# Tuning a minibinder against a metal-sensitive regulator

The target is a metal-sensitive transcriptional regulator from Actinomycetes, possibly just one domain of it. Its binding site is almost entirely helical and mixes hydrophobic, polar and charged side chains.

Target sequence: MPEKKRYLARLKRIEGQVRGVHRMVDEDEYCIDVLTQITAVQSALKGVALALLDDHMQHCVLHAAQQGGDEAVEKLDEVSAAVARLVK

The starting binder has 65 residues and presents two helices to the site: MEKEEEKERMKRRLKKLYEKESRLLEKLKEEIENGDDDDEDKEYDIELYFLAERFLRVLKRLLEQ

Folding the sequences together gives this model.
């Protein structure tokens, strides 16, 4: 519950940043300044992605320690695949 | 008895996953070391490295159970 609120607040802030970029383009602001703001949005989204993966990883680990089984290992393997995808 | 066989199978699969993640961590370390210092993605790659390292440590602890 508290973690969901934290993620939503971060995403809400990013939503505002994207609206800001939309306004900059609409107002014909300098292209390089717009690109700088887009880069900031990308960095913010990357931070949320890493936080989400970290939380999911910890949940999968707890599940594996408590229950074990093939399903638990499959979830850990999914975490591994997600890490690999984020490496580029 | 059935639980013991299941535990052994789980540990074999975890060991394989640990080895796979260890290789991925080394690859990421090399990419960070070869990366440009002013690359904006460098901080992201460093954060991902620490996440992967935490994951590897957790896999190790599960294997030791």
């Amino acid at each position: 519950m508290p973690e969901k609120k934290r993620y939503l607040a971060r995403l809400k802030r990013i939503e505002g940043q994207v609206r800001g970029v939309h306004r900059m383009v609409d107002e014909d602001e300098y292209c390089i300044d717009v690109l700088t703001q887009i880069t900031a949005v990308q960095s913010a989204l990357k931070g949320v992605a890493l936080a989400l993966l970290d939380d999911h990883m910890q949940h999968c680990v707890l599940h594996a320690a408590q229950q074990g089984g093939d399903e638990a290992v499959e979830k850990l393997d999914e975490v591994s695949a997600a890490v690999a995808r984020l490496v580029k | 008895m059935e639980k013991e066989e299941e535990k052994e199978r789980m540990k074999r699969r975890l060991k394989k996953l640990y080895e796979k993640e260890s290789r991925l961590l080394e690859k990421l370390k090399e990419e960070i070391e070869n990366g440009d210092d002013d690359d904006e993605d460098k901080e992201y790659d460093i954060e991902l490295y620490f996440l992967a390292e935490r994951f590897l440590r957790v896999l190790k602890r599960l294997l030791e159970q």

All structures and binding effects here come from calculation rather than experiment. Each round alters the working design, the best binder so far. Residues belong to the binder unless identified as the target's.

## Round 1

What follows from E6->A and D41->E?

Result: Predicted binding is essentially unchanged, and the working design stays. E41, in the second helix, keeps the salt bridge D41 makes with target K46. Position 6 hardly reaches the target before or after.

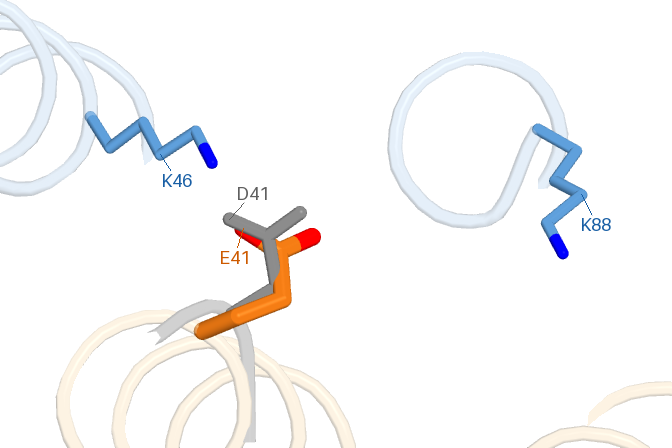
D41->E beside target K46 and K88, with the old side chain gray, the new one orange and target residues blue. Here and below, any dashes link polar atoms that lie close in one sampled model; the text goes by what most predictions agree on, which may be fewer bonds.

## Round 2

How do M10->R, E21->N, Y44->V and E47->K fare together?

Result: The predicted effect is positive, and all four carry forward. In the first helix, R10 lies against target V73 as methionine did, and N21 retains the hydrogen bond to target S80. V44 keeps only tyrosine's contact with target K46, while position 47 still touches target L50. Elsewhere, D45 gains a salt bridge to target K46 and L51 reaches target M57, but two first-helix salt bridges disappear. No single substitution can take the credit.

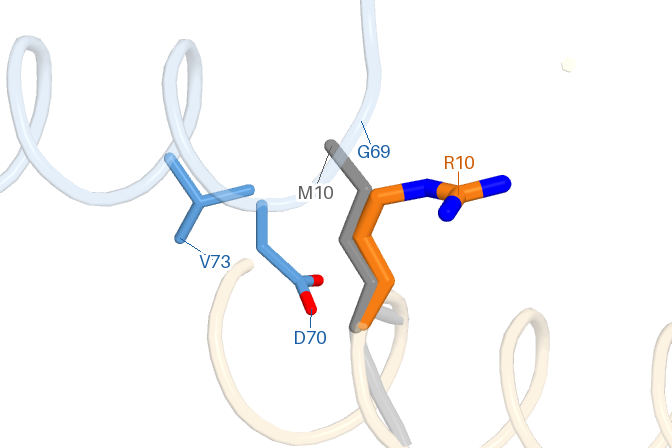
M10->R near target G69, D70 and V73, with the old binder overlaid on the new pose.

## Round 3

What do L17->R, L48->D and A52->F do?

Result: They bring a large predicted loss and are discarded. No reliable bound arrangement emerges. L48 normally nestles against target L50, L86 and V87, a greasy patch probably hostile to aspartate. Arginine at 17, beside target L76 and D77, or added bulk at 52 may also contribute.

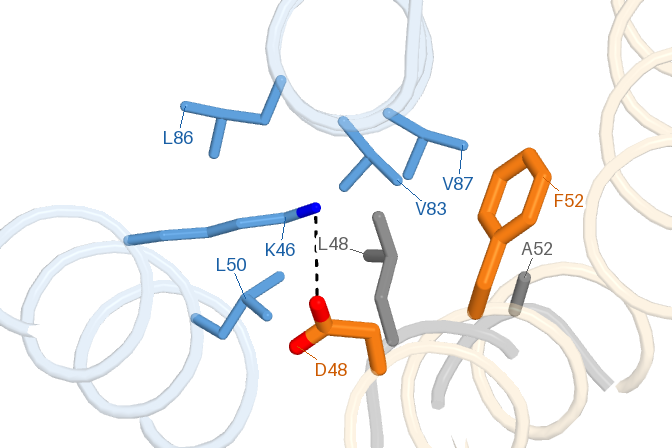
L48->D and A52->F near target L50, V83, L86 and V87.

## Round 4

Where do L17->V, D45->N, K47->A and L51->I lead?

Result: The variant underperforms in silico and is set aside. Positions 17 and 47 keep their partners, while N45 trades the salt bridge with target K46 for a backbone hydrogen bond to target K88. I51 loses target L50 and M57, suggesting that isoleucine's early branch fits this hydrophobic surface less well.

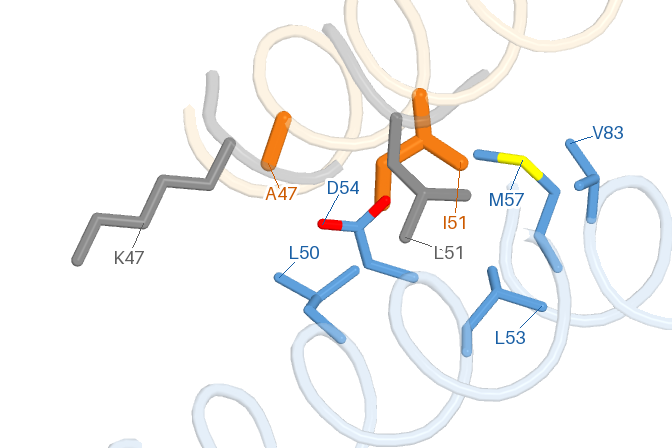
L51->I and K47->A near target L50, L53, D54 and M57.

## Round 5

How does the binder respond to E40->N and K47->L?

Result: Predicted binding is weaker, so neither is kept. Loop position 40 only grazes target T39, A40 and S43 either way. L47 largely withdraws from target L50, and L51 loses that contact too, which may account for the decline.

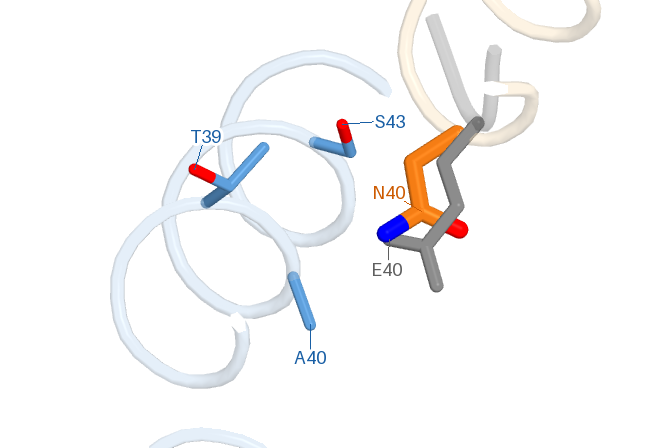
E40->N beside target T39, A40 and S43.

## Round 6

What about R13->I, D45->N and K47->M?

Result: The predicted effect is strongly negative, and the working design stands. The complex cannot be modelled with confidence. Three charges vanish, including those pairing R13 with target E74 and D45 with target K46, but their separate costs are unknown.

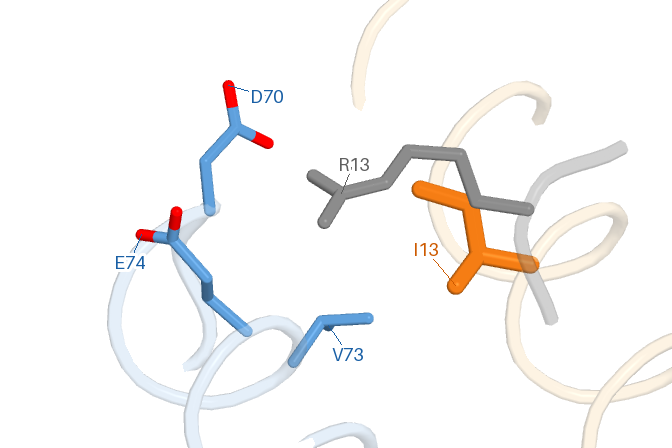
R13->I near target D70, V73 and E74.

## Round 7

What comes of S22->L and D41->F?

Result: A predicted gain brings both into the working design. Where D41 offers a hydrogen bond to target S43, F41 spreads across target T39, Q42, S43 and K46. Position 22 makes no lasting contact, so the ring is the likelier cause: even polar side chains offer carbon surfaces to cover.

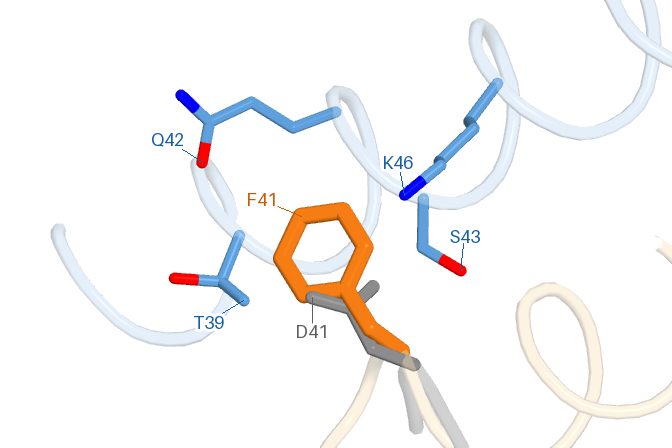
D41->F against target T39, Q42, S43 and K46.

## Round 8

What happens with L28->I, L51->S, R54->P and F55->P?

Result: The variant underperforms badly in silico and is dropped. It has no dependable docked position. The substitutions remove R54's salt bridge to target D54 and the hydrophobic bulk of L51 and F55 around target M57. Consecutive prolines probably also break the second helix, obscuring any effect of I28 near target V87.

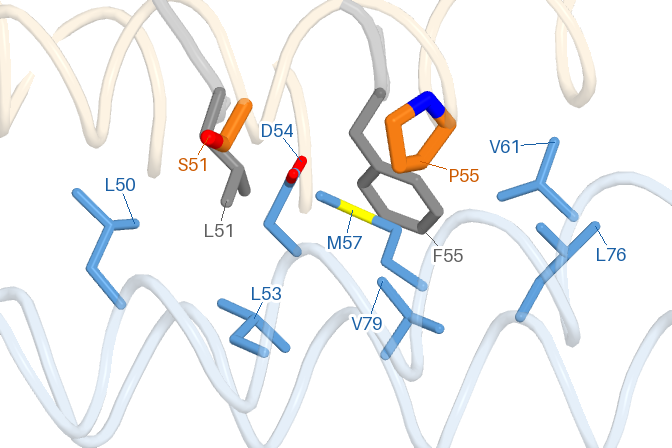
F55->P and L51->S near target L50, M57, L76 and V79.

## Round 9

How do L51->I and F55->Y compare with the working design?

Result: Predicted binding is much weaker, and both are rejected. I51 loses target L53. Y55 keeps phenylalanine's neighbors and adds a hydrogen bond to the backbone of target L76. Burying a hydroxyl may be costly, but the contacts do not explain so large a drop.

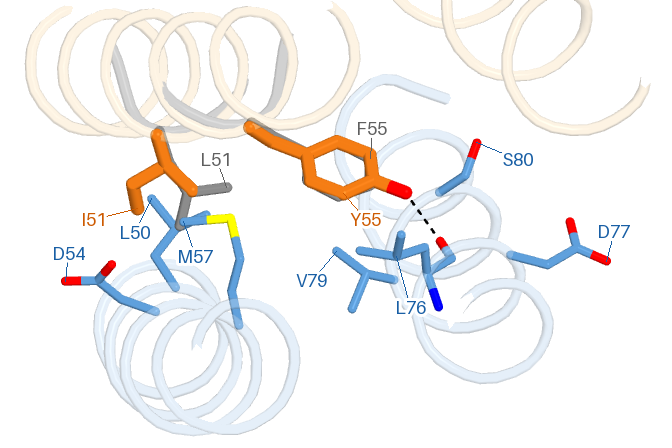
F55->Y and L51->I near target L50, M57, L76, V79 and S80.

## Round 10

What is the effect of E40->L, F41->W, L48->N and L59->F?

Result: A large predicted loss leaves the working design in place. No trustworthy binding mode is found. As in round 3, a polar residue enters L48's hydrophobic patch. Larger side chains at 41 and 59 might also crowd target S43 and L76, while position 40 loses its charge beside target T39.

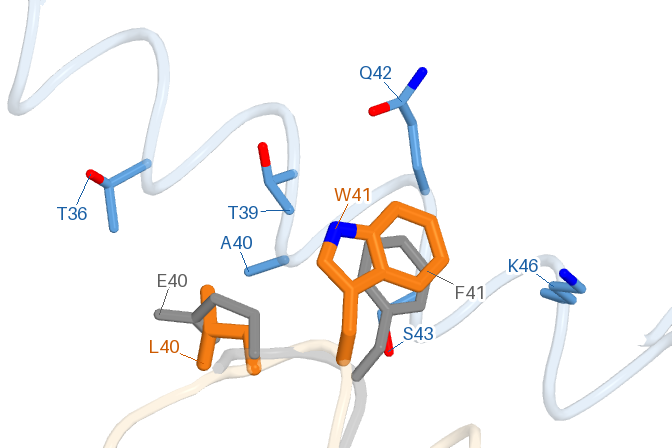
F41->W and E40->L near target T39, Q42, S43 and K46.

## Round 11

What do L28->V and L51->F bring?

Result: The pair outperforms the working design in silico and is adopted. V28 still touches target V87. F51 keeps leucine's contacts with target L50, L53, D54 and M57 and extends to target V79 and V83, plausibly filling the space between the target's helices more completely.

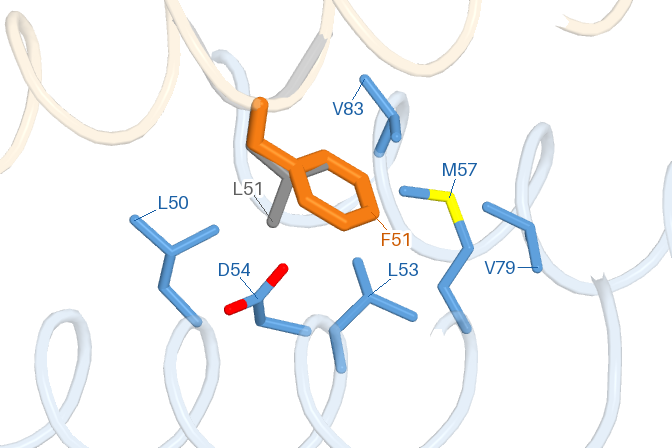
L51->F among target L50, L53, D54, M57, V79 and V83.

## Round 12

How do R10->V, L14->K, L24->I and V58->M perform?

Result: The predicted effect is negative, so none carries forward. V10 gives up target V73 and a salt bridge to target D70, and K14 puts a charge beside that valine. I24 shifts from target A84 and V87 toward target S80. M58's new contacts with target M57 and V61 apparently cannot compensate.

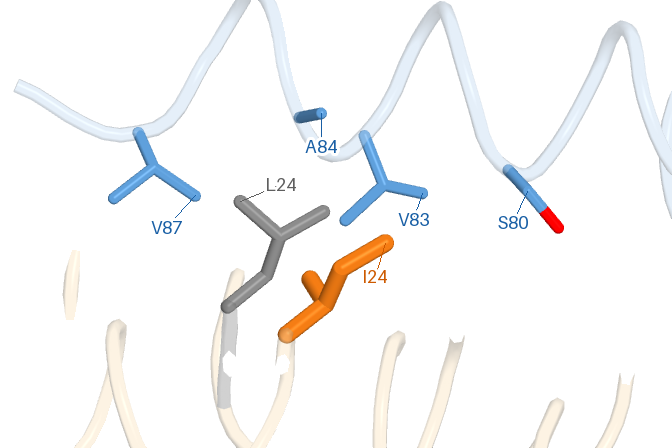
L24->I near target S80, V83, A84 and V87.

## Round 13

What changes with F51->N and R54->K?

Result: Predicted binding is far weaker, and both are discarded. K54 preserves the salt bridge to target D54, whereas small, polar N51 only brushes the surface phenylalanine covers. Lost hydrophobic packing is the likely explanation.

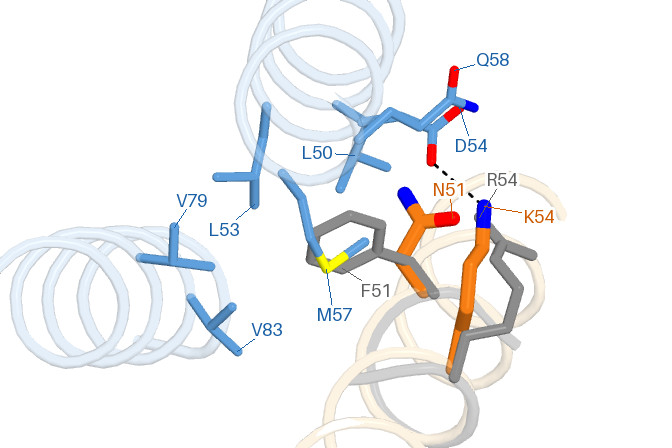
F51->N and R54->K near target L50, D54, M57, V79 and V83.

## Round 14

Where do E6->K, L17->A, V44->P and F55->Q leave the binder?

Result: This set suffers a large predicted loss and is not kept. Its placement on the target is uncertain. Glutamine replaces the ring lying against target M57, L76 and V79, alanine shortens position 17, and proline may distort the helix near target K46. Any of these could be responsible, while position 6 has no stable contact to lose.

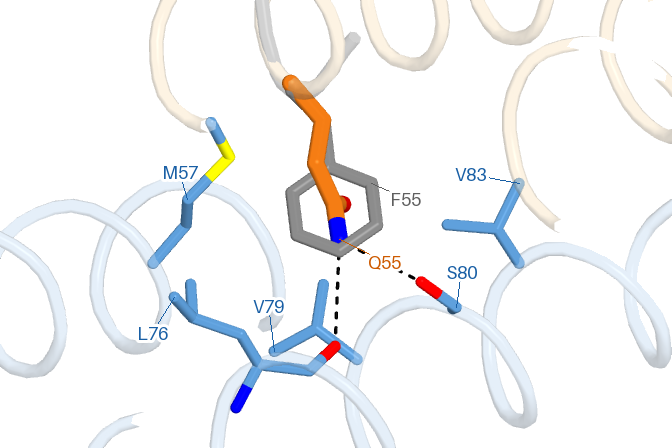
F55->Q near target M57, L76, V79 and S80.

## Round 15

What results from L17->I, L24->H and A52->I?

Result: Predicted binding is stronger, and all three join the working design. I52 reaches target V83, filling space alanine seems to leave open. H24 preserves leucine's contacts with target V83, A84 and V87, while I17 keeps target D77 but loses target L76. R13 also gains a salt bridge to target E74, so the credit cannot be assigned to one change.

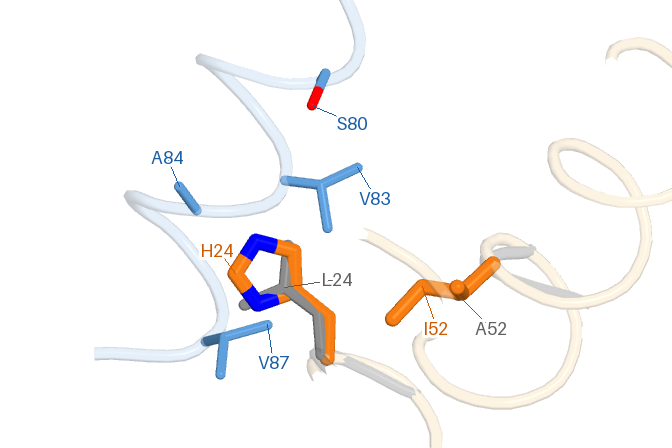
L24->H and A52->I near target S80, V83, A84 and V87.

## Round 16

What do K42->Y and D45->N do?

Result: The predicted effect is about neutral, and the working design stays. Position 42 has no persistent target contact, and N45 replaces the salt bridge to target K46 with a hydrogen bond. This suggests that the losses in rounds 4 and 6 owe more to their other substitutions.

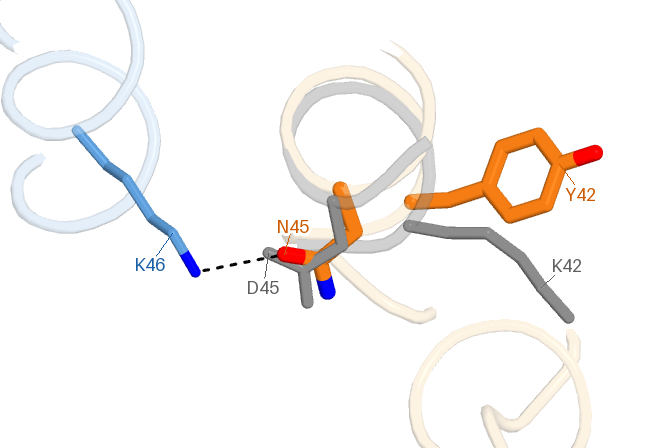
D45->N and K42->Y, with target K46.

## What this target wants

The best design comes from round 15. It is predicted to bind far better than the start, through a confidently modelled interface.

Final sequence: MEKEEEKERRKRRLKKIYEKNLRHLEKVKEEIENGDDDDEFKEVDIKLYFFIERFLRVLKRLLEQ

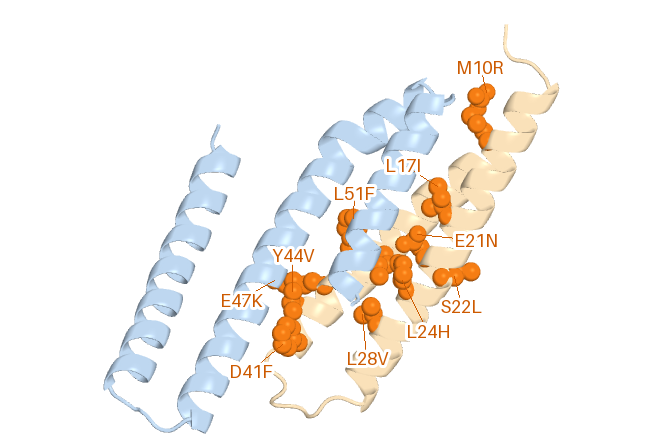
The final complex, with the target pale blue, the binder pale orange and side chains that differ from the start as orange spheres.

The predictions favor a hydrophobic center on the second helix: leucine at 48, phenylalanine at 51 and 55, and isoleucine at 52, together covering target L50, M57, L76, V79, V83, L86 and V87. An aromatic ring at 41 appears to suit the polar patch around target S43, while H24 and V28 cover target V87 from the first helix.

Around this center, the predictions favor complementary polar partners: R10, R13 and R54 for target D70, E74 and D54, N21 for target S80, and a salt bridge or hydrogen bond from position 45 to target K46.

They disfavor polar substitutions at 48, 51 and 55, isoleucine at 51, and prolines within the second helix. Because substitutions come in groups, these preferences remain inferences.